Client: The target is ribosomal protein L19 from Ulvophyceae: MKLSQLVKSIESDFLKKDLPAFNVGNLVNVNVLIQESNKKRLQSYQGTITSQHKAGLNSTITVRRVSKGVGVDRIFPIHSPDIQSIEVVPSKK

My starting antibody Fv, numbered sequentially along each chain, is: VH: EVQLVESGGGLVQPGGSLRLSCAASGFTISGYVMHWVRQATGKGLEWVSGIYRFDFTQYPDSVKGRFTISRENAKNSLYLQMNSLRAGDTAVYYCARNLGPALSPENGMAVWGQGTTVTVSS VL: DIQMTQSPSTLSASVGDRVTITCRASQSIEWKVAWYQQKPGKAPKLLIYKASSLHSGVPSRFSGSGSGTEFTLTISSLQPDDFATYYCKQWSGLPTFGQGTKVEIK

A model of the two together, with the target as the first chain:
Amino acid sequence: MKLSQLVKSIESDFLKKDLPAFNVGNLVNVNVLIQESNKKRLQSYQGTITSQHKAGLNSTITVRRVSKGVGVDRIFPIHSPDIQSIEVVPSKK
Amino acid sequence: EVQLVESGGGLVQPGGSLRLSCAASGFTISGYVMHWVRQATGKGLEWVSGIYRFDFTQYPDSVKGRFTISRENAKNSLYLQMNSLRAGDTAVYYCARNLGPALSPENGMAVWGQGTTVTVSS
Amino acid sequence: DIQMTQSPSTLSASVGDRVTITCRASQSIEWKVAWYQQKPGKAPKLLIYKASSLHSGVPSRFSGSGSGTEFTLTISSLQPDDFATYYCKQWSGLPTFGQGTKVEIK
Repeated sequence: MKLSQLVKSIESDFLKKDLPAFNVGNLVNVNVLIQESNKKRLQSYQGTITSQHKAGLNSTITVRRVSKGVGVDRIFPIHSPDIQSIEVVPSKK
Repeated sequence: EVQLVESGGGLVQPGGSLRLSCAASGFTISGYVMHWVRQATGKGLEWVSGIYRFDFTQYPDSVKGRFTISRENAKNSLYLQMNSLRAGDTAVYYCARNLGPALSPENGMAVWGQGTTVTVSS
Repeated sequence: DIQMTQSPSTLSASVGDRVTITCRASQSIEWKVAWYQQKPGKAPKLLIYKASSLHSGVPSRFSGSGSGTEFTLTISSLQPDDFATYYCKQWSGLPTFGQGTKVEIK
């Protein structure tokens, strides 16, 4: 085991719950829990992170989606209980 | 060292109940997505429950209403309460953790326990 | 539920062979697939996640590819340690595994 792999293993165990592994420019899926009548379901919003605002529990990301040639921004408070996960979409080969 | 250790398996009659436990070490269980996955002898893997960020839970139809996943952060432990057990629930039960933390889970199950065997038989 | 169908169910191969295992999803799962290796009496071991990302510590002879509904796991030169059963798993919906592919000594 290389030292760098050991350090990463230790760090992953002590990372804060709310430290994301994504950055401005990443294409992401934001998986949002929504209430639909008496049911909860996950809705995915895919777009590119255009900005991050680091403010502790008030931290947000702005995700831009282009639909029919029009850019639409949505701000996600990443510590909201409505945000289930943020997935970085793999780059195409 | 990151480890998961299951316990609580055994022989139970149809209609009975059993609670499985999974003790976590080397990480804080509440910071990760956790799963239960089962495997009947000679069969494939079947996902049976997950507990996600803010304790949101999910189940397949085959166990929904009968199984309940939970965790106890003070004991760093995951549980599976199994009620109304059927012969088809006979399997080795594994607990598993996703690779990344709950917000960015990376969605591979990277850490697995050794499994605990549940047998449902008259 | 999204069903994952693996082929072949069983594969006989010799050390040094190139092995390819295919997994087909019943609907598009984009890139949301992982591959696992399991040996008898042991828990599964993660090999690949996000279709093509190699998990830490997994030998580079393992690779994954595909998108949408069809995915492959490739072992470029089979080694004795690689005789095992392989499973794909999707997470686009509720997680489901393929039925498994057993790789045996020819």

Consultant: Every structure and binding outcome here is computed rather than measured.

Client: Does VH G26E undermine what the starting design already does well?

Consultant: No, it is predicted to keep pace. Neither glycine nor glutamate at this CDR-H1 position holds a contact with the target, so the added charge has no evident partner. The starting design remains the incumbent.

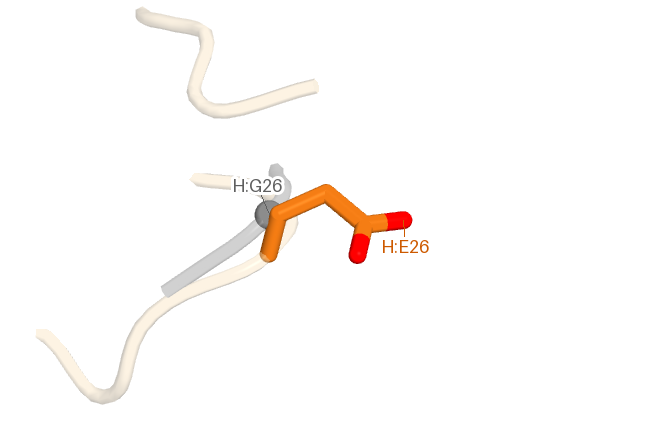
VH G26E, with no target residue near enough to draw; close-ups show old side chains in gray, new ones in orange and target residues in blue. Here and below, any dashes link polar atoms that lie close in one sampled model; the description keeps to bonds found in a majority of the models.

Client: Does VH G26M/L103H/S104T raise, lower or preserve binding?

Consultant: It lowers predicted binding sharply. In CDR-H3, L103 lies against target D18, P20, I78 and I86. Histidine keeps the backbone hydrogen bond to I86 and adds a bond to the D18 backbone, but stops packing against both isoleucines, a patch that probably prefers a nonpolar partner. VH T104 leans on target P20 and may share the blame, while VH M26 makes no lasting contact.

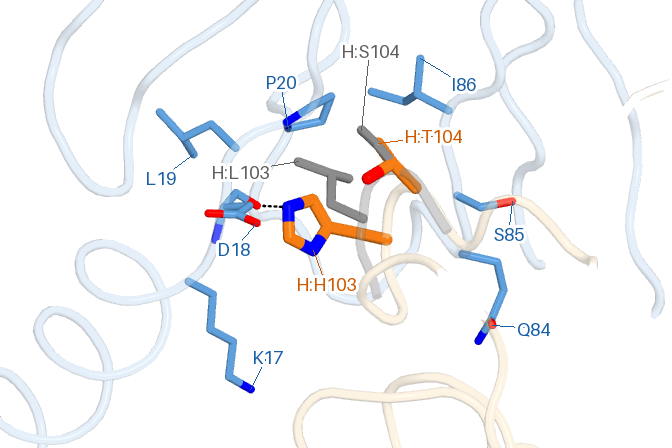
VH L103H/S104T beside target D18, L19, P20 and I86.

Client: Is VH P105Y/N107S with VL E30L worth synthesizing for tighter binding?

Consultant: Probably not; predicted binding looks unchanged. In CDR-H3, Y105 keeps proline's contact with target S85 and reaches E87, while the shorter S107 gives up a hydrogen bond to E87. In CDR-L1, L30 loses only a glancing contact with target N29. Gains and losses may cancel.

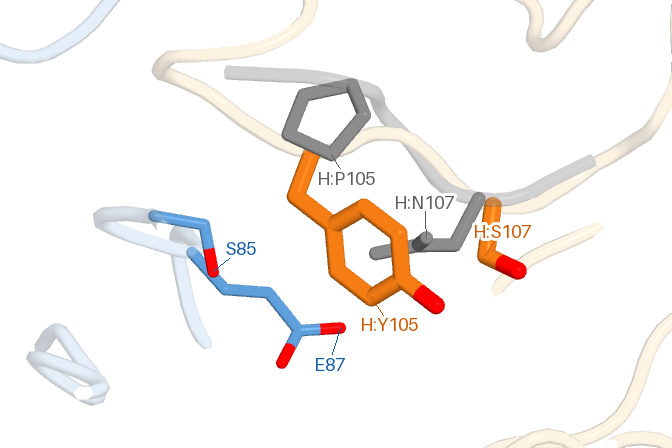
VH P105Y/N107S beside target S85 and E87.

Client: Rank VH Y32L against the incumbent: which binds more strongly?

Consultant: Neither; they look equivalent in the predictions. This CDR-H1 position engages the target with neither side chain. VH L103 picks up packing against target L19, without apparent benefit.

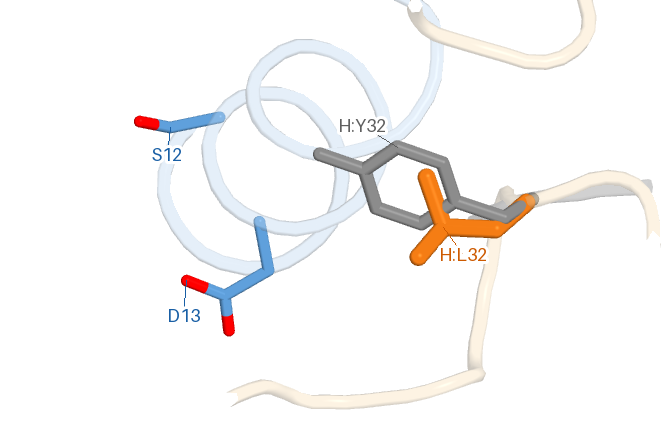
VH Y32L with target S12 and D13.

Client: Would VH F27W/R53P with VL W31V bind more weakly or more strongly?

Consultant: Far more weakly, most likely, and the prediction finds no reliable way to seat it. Proline in CDR-H2 cannot replace arginine's hydrogen bonds to the backbone of target I78 and I83. Valine in CDR-L1 removes a broad ring that covers target E87, V89 and P90. Either loss could matter, as could a structural effect of replacing VH F27, which sits off the interface in CDR-H1.

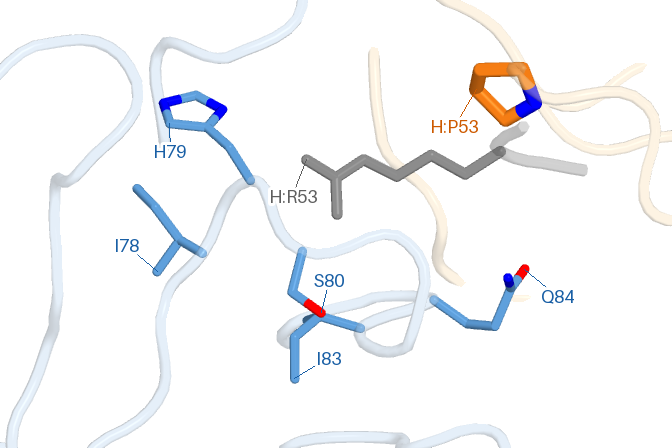
VH R53P laid onto the earlier design's pose, near target I78, S80 and I83.

Client: True or false: VH F27N/Y52I with VL W31M/K32H would outperform the incumbent.

Consultant: False; it is expected to underperform badly, with no convincing bound arrangement. CDR-L1 gives up both the tryptophan ring and the lysine that forms a salt bridge with target E87, and mostly neutral histidine is probably a poor substitute. VH F27 has no stable contact and VH Y52 only grazes target Q84, though both might support loop shape.

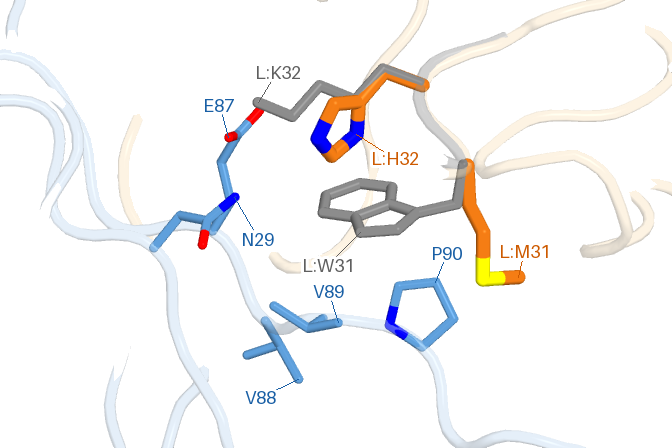
VL W31M/K32H laid onto the earlier design's pose, near target E87, V89 and P90.

Client: Does VH Y32F/Y52F/R97S/S104F undermine what the incumbent does well?

Consultant: Yes, severely, according to the prediction. The small S104 of CDR-H3 only brushes the target, whereas phenylalanine presses against target P20, F22 and I86. The other changed positions have little or no contact either way. The binder shifts: VH F56 reaches target L42, but VH R53, F54 and N107 lose their respective contacts with target I78, S80 and E87. Bulk at VH 104 may be levering the interface out of place.

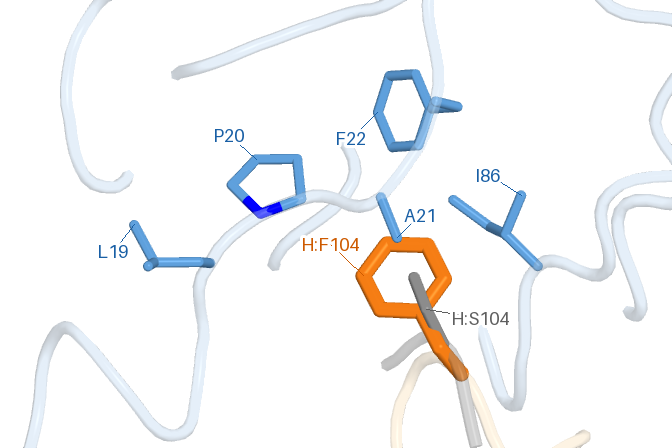
VH S104F beside target P20, F22 and I86.

Client: Indicate whether VH F56W raises, lowers or preserves binding.

Consultant: It raises predicted binding. Phenylalanine at this CDR-H2 position rests on target Q84 alone; tryptophan keeps that contact and extends to L33 and L42. The larger ring presumably helps by burying those nonpolar side chains. This mutant becomes the incumbent.

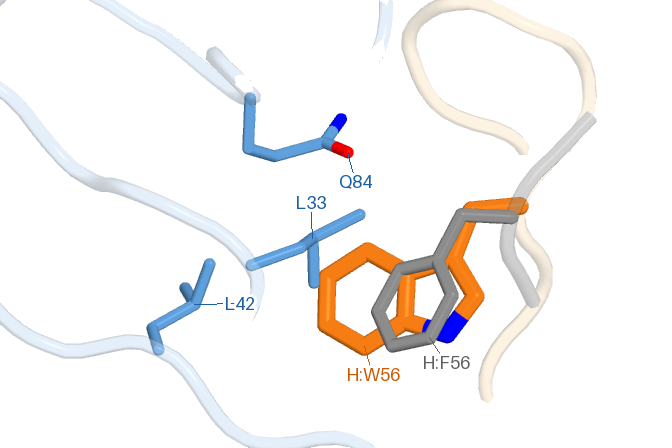
VH F56W beside target L33, L42 and Q84.

Client: Is VH N98I/P101A with VL V33L/W91H worth making?

Consultant: Yes, likely so, as it is predicted to bind better. In CDR-L3, histidine preserves tryptophan's hydrogen bond to target E87 with a smaller, more polar ring. In CDR-H3, position 101 skims target L19 before and after, and neither VH 98 nor VL 33 engages the target. These contacts don't explain the gain. All four changes carry forward.

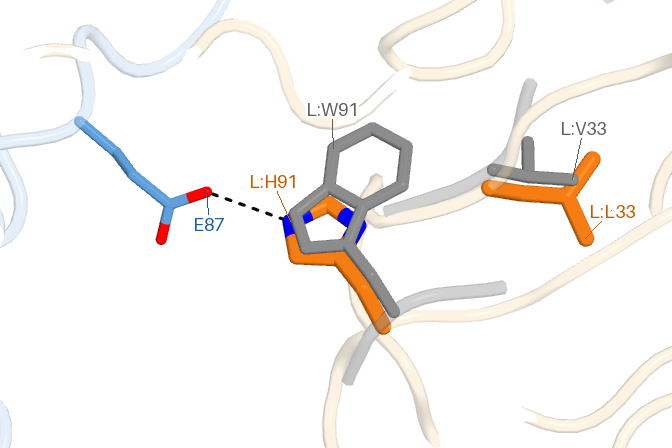
VL V33L/W91H with target E87.

Client: How does the reversion VH I98N rank against the incumbent?

Consultant: They look equivalent in predicted binding. Neither residue holds on to the target, and some contacts elsewhere come and go. Isoleucine therefore seems unnecessary for the previous gain, though the incumbent keeps it.

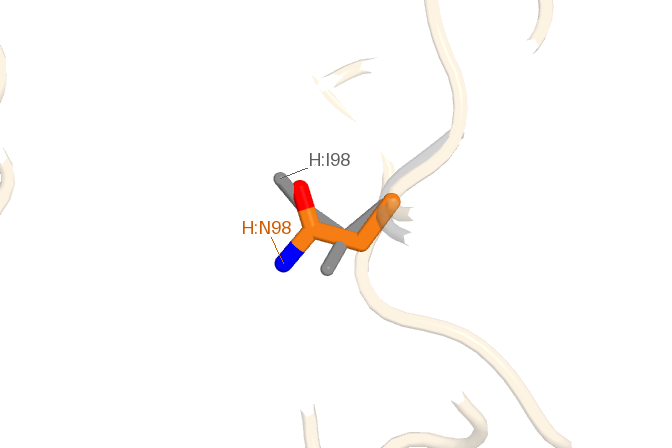
VH I98N, with no target residue close enough to draw.

Client: Would VH R53N/F54R/S104N with VL S53N be weaker or stronger?

Consultant: Much weaker is the expectation, and the modelled placement is uncertain. In the incumbent, VH R53 forms a salt bridge with target D18 and bonds to the backbone of I78, S80 and I83. VH F54 covers target F14, S80 and P81, and VH S104 bonds to the backbone of target L19 and A21. Shortening the arginine and putting a charge on a largely nonpolar patch are plausible culprits, as is replacing the serine. VL S53, in CDR-L2, has no contact to lose.

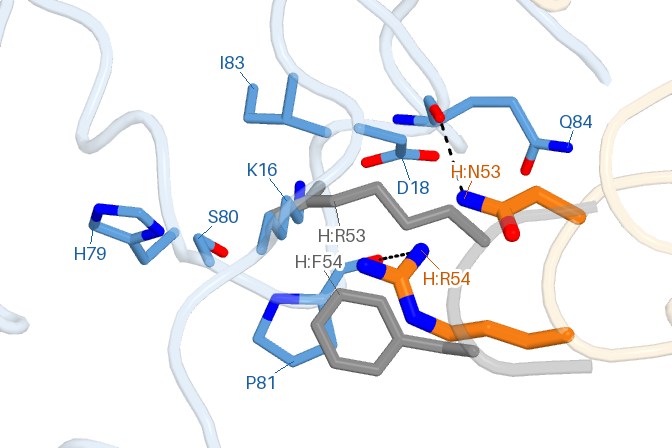
VH R53N/F54R beside target D18, S80, P81 and I83.

Client: True or false: VH S30G/G31R with VL K32R would beat the incumbent.

Consultant: False; it is predicted to bind worse. VL K32 by now only grazes target N29 and E87, and arginine restores the salt bridge to E87. But CDR-H1 loses touch with target K17, and VH R53 and L103 lose their hold on D18, which the new VH R31 merely brushes. Those losses apparently outweigh the gain.

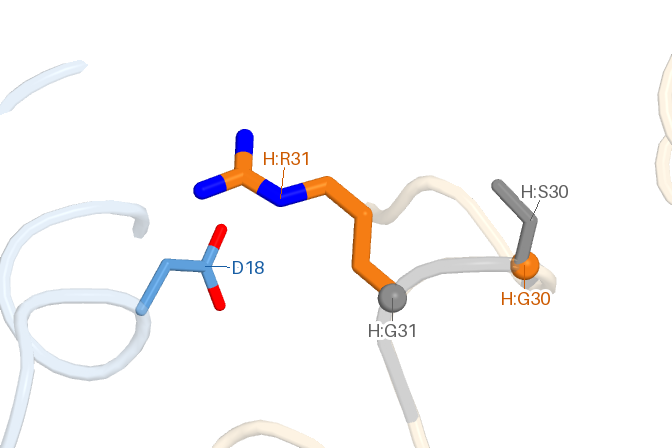
VH S30G/G31R near target D18, with the old binder laid onto the new pose.

Client: Does VH S30K/R53F/F54L/P105L undermine the incumbent's strengths?

Consultant: Yes, predicted binding falls steeply, and no trustworthy pose emerges. Phenylalanine cannot supply the salt bridge or side-chain hydrogen bonds of VH R53. Leucines replace the rings that meet target F14, S80, P81 and S85, and VH K30 may repel nearby target K17. Their separate costs are unknown.

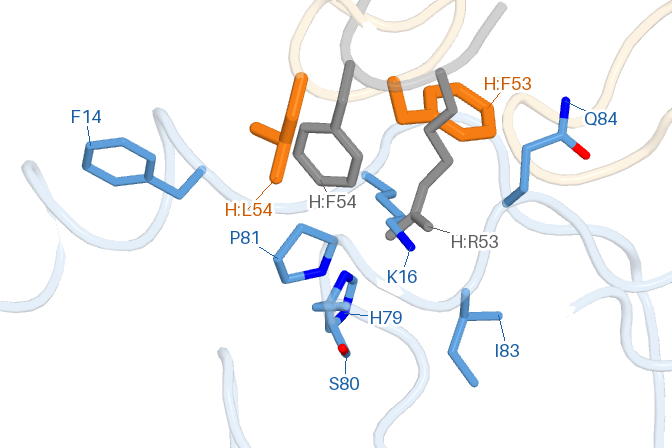
VH R53F/F54L beside target F14, S80, P81 and I83.

Client: Does VH W56Q/N107R with VL W31M raise, lower or preserve binding?

Consultant: It greatly lowers predicted binding, leaving the pose unresolved. One lost tryptophan covers target L33, L42 and Q84, the other E87, V89 and P90, and flexible chains probably cannot match those flat surfaces. Arginine could in principle pair with target E87, but may be too long for the spot where VH N107 bonds to it.

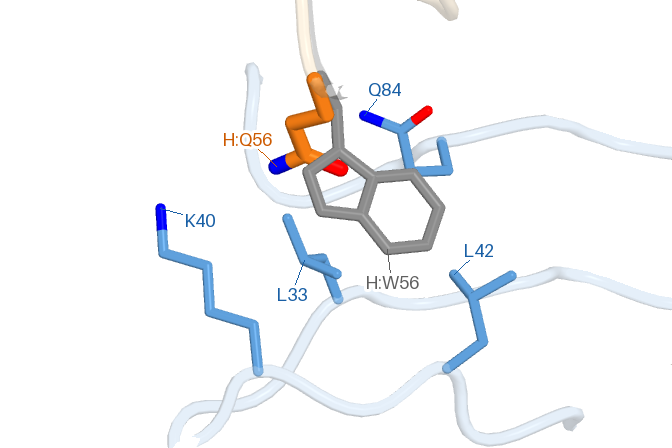
VH W56Q laid onto the earlier design's pose, near target L33, L42 and Q84.

Client: For tighter binding, should I synthesize VH F54I/N107Y with VL W31A?

Consultant: No, it is expected to bind far worse. VH I54 keeps target P81 and finds L33, but leaves F14 and S80. VH Y107 still bonds to target E87. VL A31 loses all of tryptophan's packing, and VL K50 loses its bond to the target V88 backbone. VH R53 also lets go of target D18. Lost aromatic coverage is a likely cause.

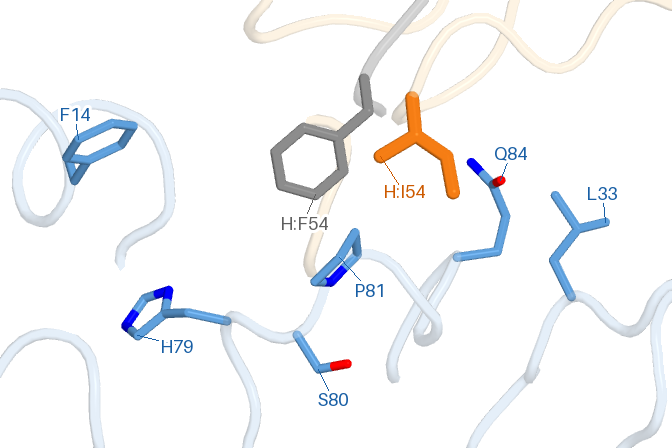
VH F54I beside target F14, L33, S80 and P81.

Client: Which binds more strongly, the incumbent or VH S30E with VL W31Y/P95I?

Consultant: The mutant appears stronger in the predictions. In CDR-H1, serine scarcely reaches target K17, whereas glutamate lies along it and forms a salt bridge. VL Y31 retains the packing on target E87, V89 and P90 and adds hydrogen bonds to N29 and E87, as suits a ring bearing a hydroxyl. VL 95, in CDR-L3, stays off the interface. Both new polar interactions may help, but neither is isolated. All three changes carry forward.

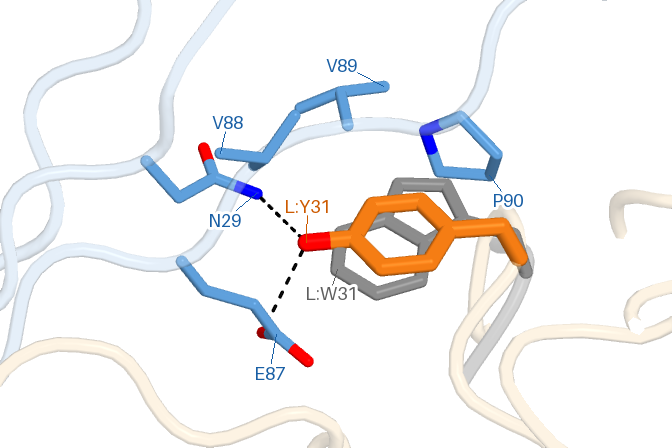
VL W31Y beside target N29, E87, V89 and P90.

Client: Would VH R53K bind more weakly than the incumbent, or more strongly?

Consultant: Far more weakly, by the prediction. Lysine keeps the charge but settles against target Q84, losing the D18 salt bridge and the bonds to the S80 and I83 backbone. The bridge from VH E30 to target K17 goes too. Arginine's branched tip can serve several partners at once, which seems to matter more than charge alone.

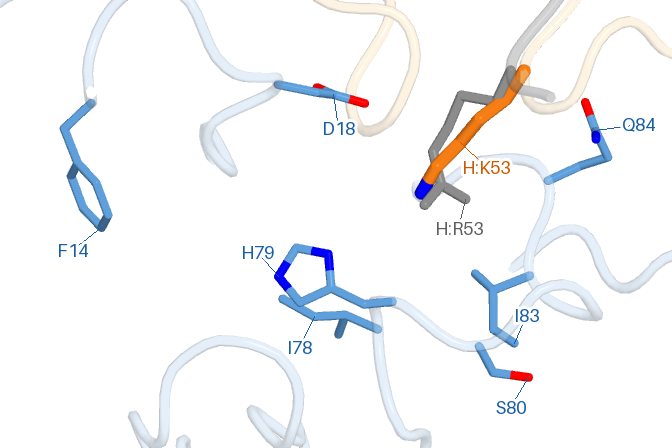
VH R53K beside target D18, S80, I83 and Q84.

Client: True or false: VL Y31V would outperform the incumbent.

Consultant: False; its predicted binding is much poorer. Valine just grazes target P90, forfeiting the ring's packing and the hydrogen bonds to N29 and E87. Elsewhere, VH S104 loses its bond to the target L19 backbone. This single change supports a need for an aromatic ring here, consistent with the earlier valine, methionine and alanine mutants.

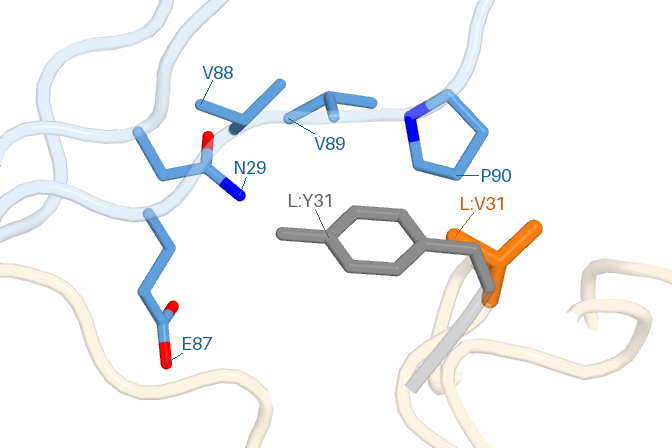
VL Y31V beside target N29, E87, V89 and P90.

Client: Which design is best overall?

Consultant: The incumbent, carrying VH S30E/F56W/N98I/P101A and VL W31Y/V33L/W91H/P95I. It is predicted to bind far better than the start, with a confidently modelled interface: VH: EVQLVESGGGLVQPGGSLRLSCAASGFTIEGYVMHWVRQATGKGLEWVSGIYRFDWTQYPDSVKGRFTISRENAKNSLYLQMNSLRAGDTAVYYCARILGAALSPENGMAVWGQGTTVTVSS VL: DIQMTQSPSTLSASVGDRVTITCRASQSIEYKLAWYQQKPGKAPKLLIYKASSLHSGVPSRFSGSGSGTEFTLTISSLQPDDFATYYCKQHSGLITFGQGTKVEIK

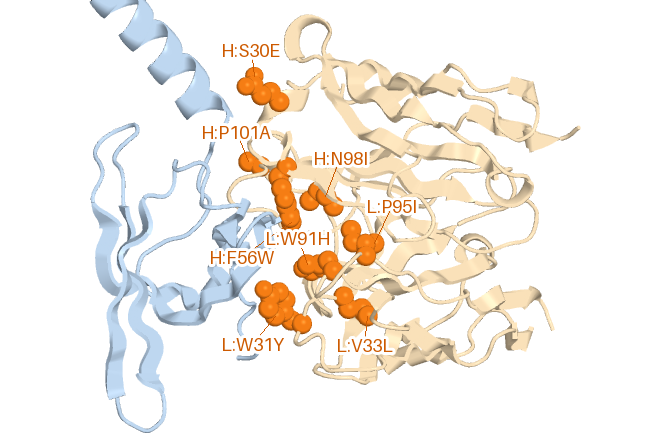
The final complex, with the target pale blue, the binder pale orange and side chains that differ from the start as orange spheres.

Client: What does this target want from a binder?

Consultant: Single changes give the clearest lessons. The predictions favor arginine at VH 53 for target D18 and the S80 and I83 backbone, tryptophan at VH 56 over target L33 and L42, and an aromatic ring at VL 31, tyrosine in the best design, across target E87, V89 and P90.

Less directly, they favor glutamate at VH 30 facing target K17, phenylalanine at VH 54 against target F14 and P81, leucine at VH 103 against target I78 and I86, and a small serine at VH 104 for the target L19 and A21 backbone. VH N107 and VL H91 offer hydrogen bonds to target E87, though the former seems replaceable, and VL K50 holds the target V88 backbone.

They argue against replacing VH R53, even with lysine, or removing the ring at VL 31, and more tentatively against polar residues on the nonpolar patches or extra bulk at VH 104.